Biochemist: The target is a nucleoside-diphosphate kinase: MALQQTLVLIKPDGVARGLTGEITKRFERIGLKIVALKLVRVNMDHAKQHYTEDITERHGEKVRDNLLNFITEGPVVAMILEGVDAIANVRKIVGSTESKSASPGTIRGDFSHVSYSHADEKEIPVKNVIHASADETDAKNETALWFSIDEICDYKRTDECHVF

The starting design is an 89-residue minibinder: SEEADRDGDPDEDQQGMAFLRMLLRKDARDGSLSPEERRSTRRSLLFLLARRGRRAEVEAVATPEDRAAIAAGKGDPEAERIVRMLQSQ

Folding the sequences together gives this model.
């Protein structure tokens, strides 16, 4: 069974709240391997390659601008996680897209409690801490967008024989 | 291509719907959107709701003009996109 790689971004709100260590620990403790990790300030050109014009076509320019402004608001922590069925397993750990609906024990359920109705009442954007690649196509595109091949490390964890 | 025509990240759709609702609610209070912007914003919200299978919310958000355009199925590119998405459910 082939290992998968997937992209995770701890968004500027997660970084500003000091959640990087807690979030990273959740992935490692279930046996996912970190094969790339960096703290980076995203410029607008790079952000536009992540949130493409496809979003403008479907959601409108205002939605895309909001997403672009959010991701460039501060630094992000980008990482590539490797493991068996990593795309699905990472998304399970991340939890539901709406933090109010996310189960306890997920990243979004444990670290974000703002409902969309509350954010709308306050006229503020929803901030949901973390991004994870949606599927295999997105994982391939996003890992290549955020990391060069020489930033991806090939190494063996001592517990790999136990997490197959 | 089929890969380029993927639905996108569900997280982005949920965030997009919430943001568009916020814009429309703000506009209702202070008129911050032009009539054209209001229509486009509403149509974008209807598209996302349709894509996520939120049919009851589509009905609640749609104006009589939106419903007429959707029922016609032709002649309005924004409405045609919504119709195709509802039909793909």
């Amino acid at each position: 069974m082939a290992l998968q790689q997937t992209l995770v971004l701890i968004k500027p709100d997660g970084v500003a709240r000091g959640l990087t260590g807690e979030i990273t620990k959740r992935f490692e403790r279930i046996g996912l391997k970190i094969v790339a990790l960096k703290l980076v300030r995203v410029n607008m050109d790079h952000a536009k390659q992540h949130y493409t014009e496809d979003i403008t076509e479907r959601h409108g320019e205002k939605v895309r601008d909001n997403l672009l402004n959010f991701i460039t608001e501060g630094p992000v922590v980008a990482m590539i996680l490797e493991g068996v069925d990593a795309i699905a397993n990472v998304r399970k750990i991340v939890g539901s897209t709406e933090s109010k609906s996310a189960s306890p024990g997920t990243i979004r359920g444990d670290f974000s409690h703002v409902s969309y109705s509350h954010a709308d009442e306050k006229e503020i954007p929803v901030k949901n801490v973390i991004h994870a690649s949606a599927d295999e196509t997105d994982a391939k595109n996003e890992t290549a967008l955020w990391f060069s091949i020489d930033e991806i490390c090939d190494y063996k964890r001592t517990d790999e024989c136990h997490v197959f | 291509s089929e890969e380029a025509d993927r639905d996108g990240d569900p997280d982005e759709d949920q965030q997009g719907m919430a943001f568009l609702r916020m814009l429309l609610r703000k506009d209702a209070r202070d008129g911050s959107l032009s009539p054209e912007e209001r229509r486009s914003t509403r149509r974008s919200l209807l598209f996302l709701l349709a894509r996520r299978g939120r049919r009851a919310e589509v009905e609640a958000v749609a104006t009589p003009e939106d419903r007429a355009a959707i029922a016609a199925g032709k002649g309005d590119p924004e409405a045609e996109r919504i119709v195709r998405m509802l039909q793909s459910q």

Where do they meet?

Structural biologist: The binder's first helix makes most of the contacts, with help from its second. They face a target surface that includes basic Arg91 and Arg108, a helical stretch from Arg58 to Asn66, and acidic Asp120 and Glu123. Every structure and every gain, loss or tie here is computed, not measured.

Biochemist: What happens with p.Asp7Asn, p.Asp11Ser and p.Leu48Lys in the binder?

Structural biologist: Binder Asp7 has no steady partner, Asp11 forms salt bridges with target Arg91 and Arg108, and Leu48 rests on target His59. The design is predicted to diminish binding, and no reliable pose emerges. Serine cannot replace those salt bridges, a plausible but unisolated cause. The starting design remains the parent, the best so far, on which each new design is built.

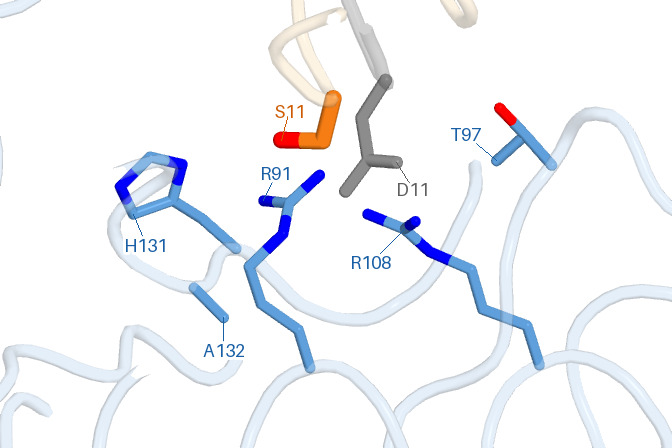
Binder p.Asp11Ser near Arg91, Thr97 and Arg108, with the old side chain gray, the new one orange and target residues blue. Each close-up shows one of several predicted models, with close polar atoms joined by dashes; the description keeps to bonds found in a majority of the models.

Biochemist: And p.Ser44Asn alone?

Structural biologist: Ser44, in the binder's second helix, only grazes target His59 and Gly60. The mutation is predicted to boost binding. Asn44 lies against His59, probably because the longer polar side chain reaches farther. Binder Asp9 also gains contact with target Ala134, and binder Glu37 with target Lys62. This becomes the parent.

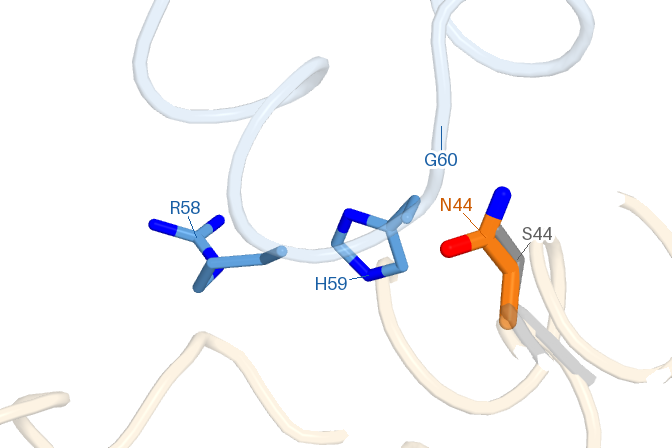
Binder p.Ser44Asn beside target Arg58, His59 and Gly60.

Biochemist: What about p.Ala18Pro with p.Arg29Val?

Structural biologist: In the binder's first helix, Ala18 touches target Tyr116 and Arg29 pairs with target Glu123. The combination is predicted to diminish binding sharply, leaving the placement uncertain. Proline may disrupt the helix, and valine cannot keep the charge pair. The parent stays.

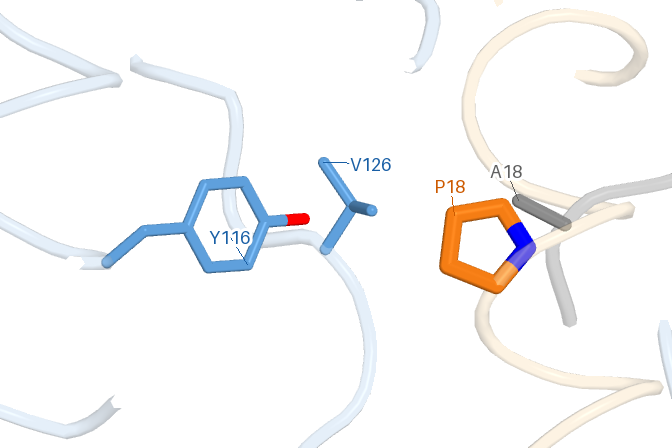
Binder p.Ala18Pro near target Tyr116 and Val126.

Biochemist: How does p.Met22Arg fare?

Structural biologist: Binder Met22 lies against target Asp120 and Glu123. Arginine is predicted to diminish binding greatly and is not kept. Two neighboring acids might seem to invite a positive charge, yet no dependable pose results. I infer that methionine's flexible, nonpolar packing matters more here.

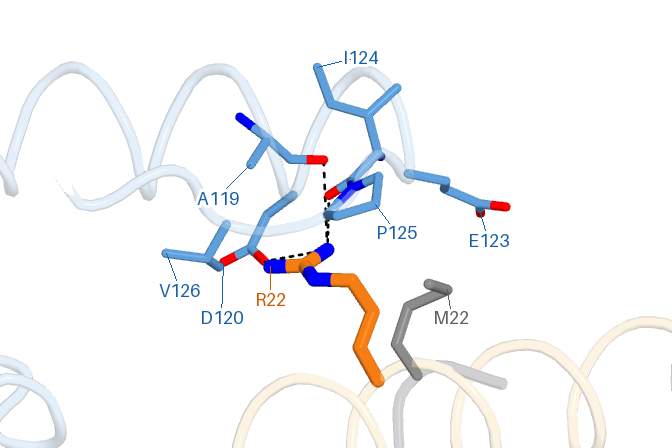
Binder p.Met22Arg with target Asp120, Glu123, Ile124 and Pro125.

Biochemist: Suppose p.Met22Arg comes with p.Phe19Tyr, p.Lys26Arg and p.Asn44Gln.

Structural biologist: Besides Met22's contacts, binder Phe19 nestles among target Lys62, Val63, Asn66 and Pro125, Lys26 touches target Glu123, and Asn44 meets target His59. This set is also predicted to diminish binding greatly, with no settled pose, and is dropped. Arg22 could account for that alone, so we learn little about its companions.

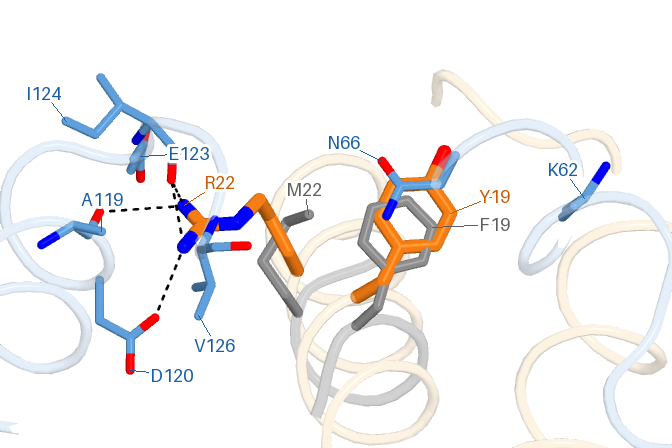
Binder p.Met22Arg and p.Phe19Tyr near target Lys62, Asn66, Asp120 and Glu123.

Biochemist: And p.Gly8Gln, p.Asp11Gln, p.Met22Arg and p.Asn44Thr?

Structural biologist: Binder Gly8 has no lasting contact, while Asp11 holds both target arginines and hydrogen-bonds to target Thr97. Met22 and Asn44 sit as before. The design is predicted to diminish binding heavily, so the parent stands. Its pose is unresolved, and losing Asp11's charge may compound the cost of Arg22.

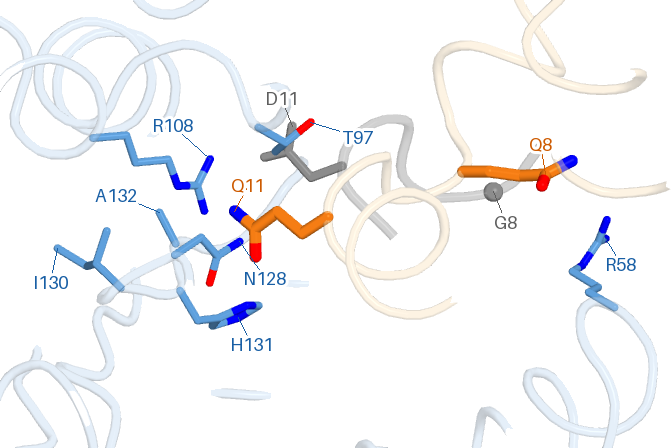
Binder p.Asp11Gln and p.Gly8Gln near target Arg58, Thr97 and Arg108.

Biochemist: What do p.Gly8Glu, p.Asp9Asn and p.Asp11Arg do?

Structural biologist: Next to the unengaged Gly8, binder Asp9 pairs with target Arg91 and touches Ala134, while Asp11 bridges Arg91 and Arg108. Together the mutations are predicted to diminish binding steeply, without a credible pose, and are discarded. Both acidic partners of Arg91 disappear, and the incoming arginine would probably be repelled.

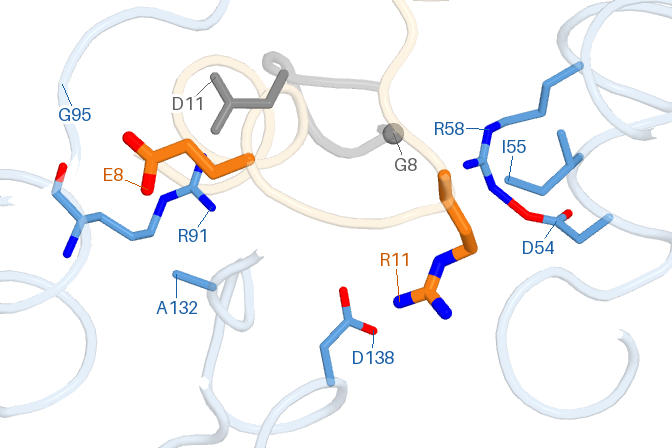
Binder p.Asp11Arg and p.Gly8Glu, laid onto the parent's pose, near target Asp54, Arg58 and Arg91.

Biochemist: How about p.Asp11Tyr with p.Phe19Ser?

Structural biologist: These replace the binder's acid at the target arginines and its ring beside target Val63 and Pro125. The pair is predicted to diminish binding severely and is set aside. No trustworthy pose shows what happens, but tyrosine lacks the charge and serine lacks the nonpolar bulk, so either could be responsible.

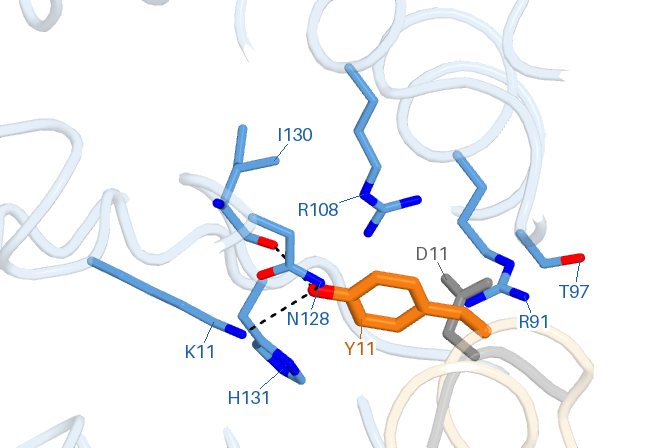
Binder p.Asp11Tyr near target Arg91, Thr97 and Arg108.

Biochemist: And p.Gly16Ser by itself?

Structural biologist: Gly16, in the binder's first helix, just brushes target His59 and Val63. In this parent, serine is predicted to diminish binding, and the pose becomes uncertain. The contacts do not explain why. Glycine stays for the next design.

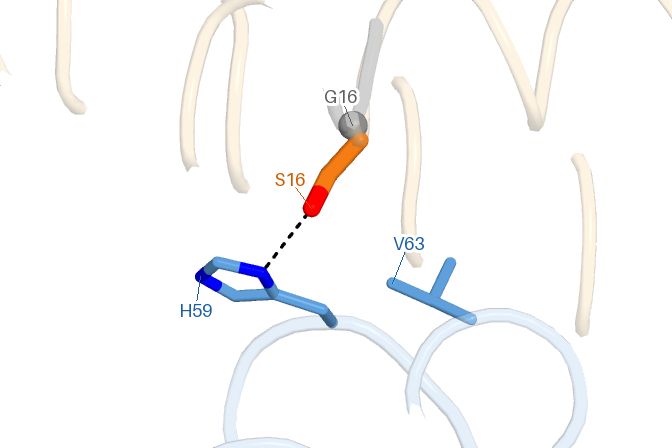
Binder p.Gly16Ser beside target His59 and Val63.

Biochemist: What follows from p.Leu20Ile, p.Arg25Lys and p.Glu37Gln?

Structural biologist: Binder Leu20 leans on target Val63, while Arg25 and Glu37 form salt bridges with target Asp120 and Lys62, respectively. Though chemically conservative, the set is predicted to diminish binding greatly, and no clear pose survives. Isoleucine branches nearer the backbone, lysine has less reach and glutamine loses a charge, and any might matter. The parent is unchanged.

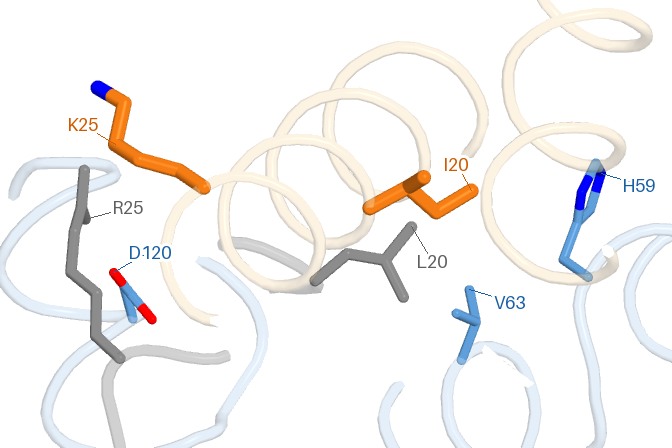
Binder p.Leu20Ile and p.Arg25Lys with target His59, Val63 and Asp120.

Biochemist: What about pairing p.Phe19Tyr with p.Leu48Lys?

Structural biologist: Binder Phe19 sits between the target's Val63 helix and Pro125 loop, and Leu48 touches target His59. The pair is predicted to diminish binding substantially, with no convincing placement, and is not retained. Each adds polarity to a packing contact, which may be costly, but neither appears alone in any design.

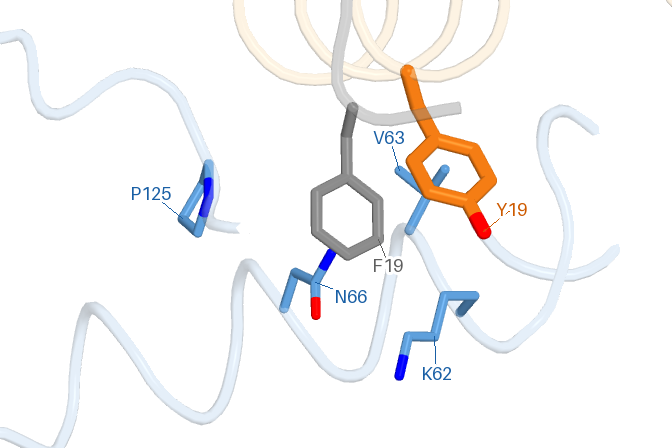
Binder p.Phe19Tyr among target Lys62, Val63, Asn66 and Pro125.

Biochemist: And p.Ala18Val, p.Arg21Tyr, p.Leu33Met and p.Glu37Val?

Structural biologist: Binder Ala18 contacts target Tyr116, and Arg21 skims target Asp120. Leu33 and Glu37 both touch target Lys62, the latter through a salt bridge. These mutations are predicted to diminish binding sharply, so the parent holds. The pose is indeterminate, though crowding at position 18 and the lost charge pair are possible causes.

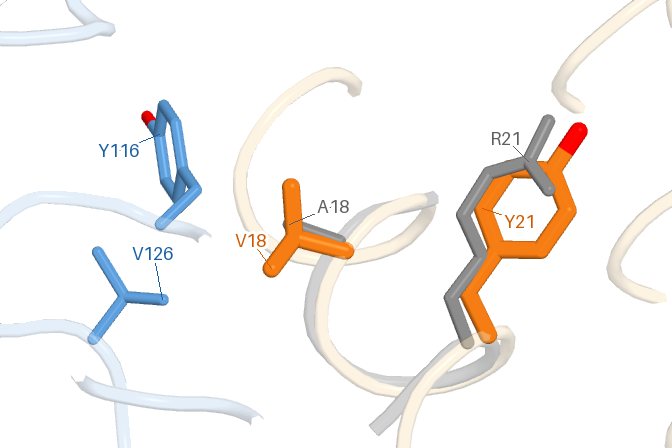
Binder p.Ala18Val and p.Arg21Tyr near target Tyr116 and Val126.

Biochemist: How do p.Glu12His, p.Gln14Lys and p.Arg81His fare?

Structural biologist: Binder Glu12 pairs with target Arg58, and its backbone hydrogen-bonds to target His59. Gln14 touches target Thr97 and Tyr116, and Arg81 hydrogen-bonds to the backbone of target Glu57. The trio is predicted to diminish binding and is left behind. Without a reliable pose, I can only suggest that extra positive charge suits this basic region poorly.

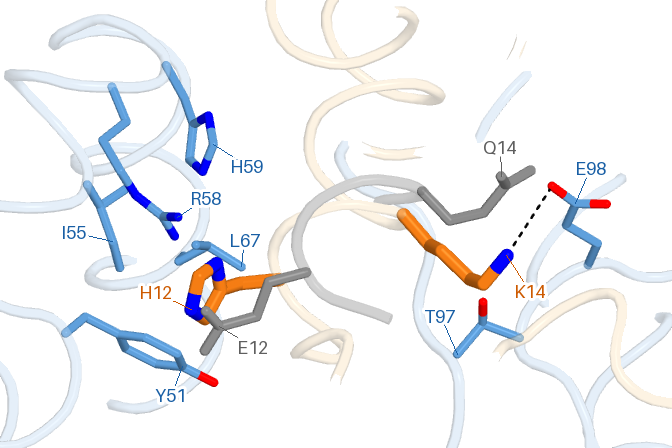
Binder p.Glu12His and p.Gln14Lys near target Arg58, His59, Thr97 and Glu98.

Biochemist: What about p.Gln14Tyr with p.Gln15Met?

Structural biologist: Binder Gln14 rests on target Thr97 and Tyr116, while Gln15 makes only glancing contacts, including target Leu67 and Asn128. This design is predicted to boost binding and becomes the parent. Tyr14 meets target Thr97 and Glu98, Met15 settles against target Val126 and Asn128, and binder Met22 gains target Ile124 and Pro125. Fuller nonpolar packing probably helps, though the two mutations cannot be separated.

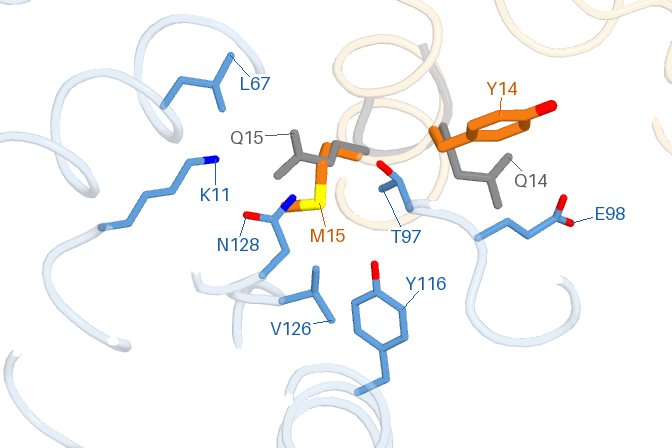
Binder p.Gln15Met and p.Gln14Tyr with target Thr97, Glu98, Val126 and Asn128.

Biochemist: On that parent, what do p.Glu3Ala, p.Glu12Gln, p.Gly16Ser and p.Thr41Asp do?

Structural biologist: Binder Glu3 has no steady partner, Glu12 pairs with target Arg58, and Gly16 and Thr41 graze target Val63 and Lys62, respectively. The set is predicted to boost binding, and all four carry forward. Ala3 stays unengaged, Gln12 lies against target Tyr51 and Leu67, Ser16 meets Val63, and Asp41 forms a salt bridge with Lys62.

Binder Asp13 loses its bonds to target Arg58 and His59, while binder Arg51 trades packing against Arg58 for a hydrogen bond to His59. The new charge pair may outweigh the losses. Ser16 was unfavorable alone, so either its effect depends on its neighbors or the other mutations offset it.

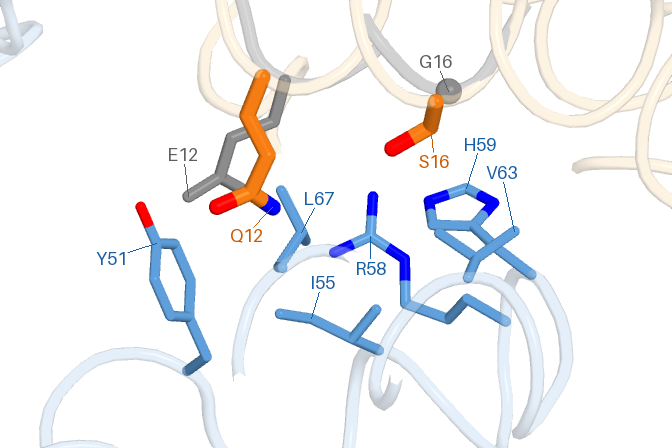
Binder p.Glu12Gln and p.Gly16Ser near target Tyr51, His59, Val63 and Leu67.

Biochemist: And p.Gln12Asp, p.Met15Glu, p.Asp41Val and p.Asn44Met?

Structural biologist: In this parent, binder Gln12 touches target Tyr51 and Leu67, and Met15 touches target Phe70 and Asn128. Asp41 pairs with target Lys62, and Asn44 hydrogen-bonds to the backbone of target His59. The design is predicted to diminish binding heavily, has no firm pose and is dropped. It plausibly buries charges at packing positions while removing useful polar partners.

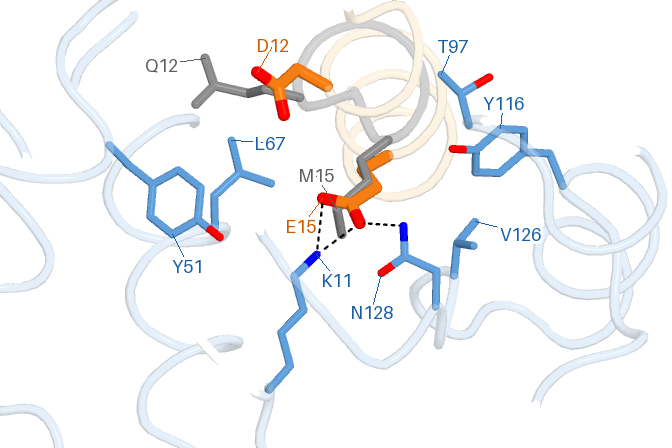
Binder p.Met15Glu and p.Gln12Asp near target Tyr51, Leu67, Val126 and Asn128.

Biochemist: What happens with p.Asp7Pro, p.Tyr14Gln and p.Leu20Met?

Structural biologist: Binder Asp7, in the opening loop, lacks a steady partner. Tyr14 contacts target Thr97 and Glu98, and Leu20 contacts target Val63. These mutations are predicted to boost binding, giving a new parent. Pro7 brushes target Arg58, the restored Gln14 keeps Thr97, and Met20 keeps Val63.

Binder Ala3 now hydrogen-bonds to Arg58 through its backbone, and Ala4 meets target Glu57 and Arg58. However, binder Gln12 loses target Leu67, and Asn44 and Leu48 stop packing against target His59. Proline may steady the loop against the target, though its effect is not isolated. Tyr14 appears dispensable here.

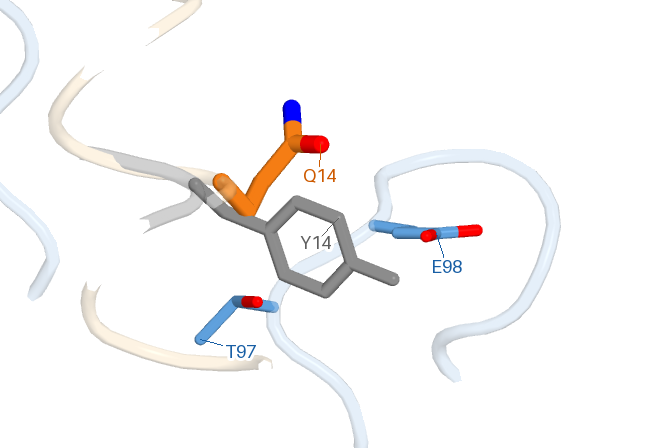
Binder p.Tyr14Gln beside target Thr97 and Glu98.

Biochemist: And p.Glu2Val, p.Ser16Arg, p.Ala18Leu and p.Phe19Lys?

Structural biologist: Binder Glu2 has no lasting contact, Ser16 hydrogen-bonds to target His59 and touches Val63, and Ala18 skims target Val126. Phe19 still lies among target Lys62, Val63, Asn66 and Pro125. The combination is predicted to diminish binding greatly, with no dependable pose, so the parent stays. Arginine may crowd position 16, and lysine would replace a ring with a like charge beside Lys62.

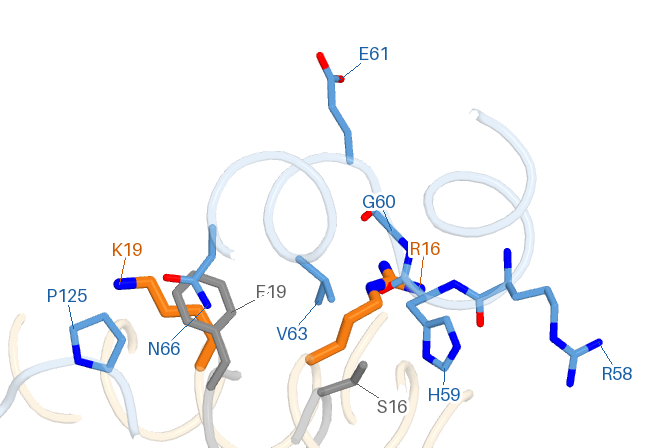
Binder p.Phe19Lys and p.Ser16Arg, laid onto the parent's pose, near target His59, Val63, Asn66 and Pro125.

Biochemist: Which design is best overall?

Structural biologist: That same parent, which is predicted to boost binding greatly over the start and has a confidently modelled interface. It carries p.Glu3Ala, p.Asp7Pro, p.Glu12Gln, p.Gln15Met, p.Gly16Ser, p.Leu20Met, p.Thr41Asp and p.Ser44Asn.

Its sequence is: SEAADRPGDPDQDQMSMAFMRMLLRKDARDGSLSPEERRSDRRNLLFLLARRGRRAEVEAVATPEDRAAIAAGKGDPEAERIVRMLQSQ

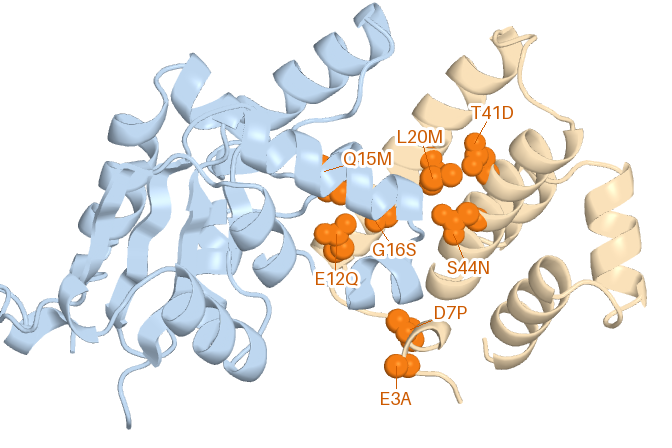
The final complex, with the target pale blue, the binder pale orange and side chains that differ from the start as orange spheres.

Biochemist: So what does this target want from a binder?

Structural biologist: The predictions favor a nonpolar helix face flanked by matched charges. Binder Phe19 and Met20 cover target Val63, Met15 meets target Val126 and Asn128, and Met22 lies along target Glu123 to Pro125. Around them, binder acids at 9 and 11 engage target Arg91, with Asp11 also holding Arg108. Binder Asp41 pairs with target Lys62, and arginines at 25 and 29 pair with target Asp120 and Glu123.

Target His59 takes compact polar partners, binder Asn44 and, in the right context, Ser16. Neutral glutamines serve at binder positions 12 and 14, while the opening loop offers its backbone to target Arg58.

The clearest thing to avoid is arginine at binder position 22. The predictions also disfavor removing Asp11's charge, replacing Phe19 with polar residues, and putting proline or bulkier side chains at 18, although those lessons come only from combined mutations.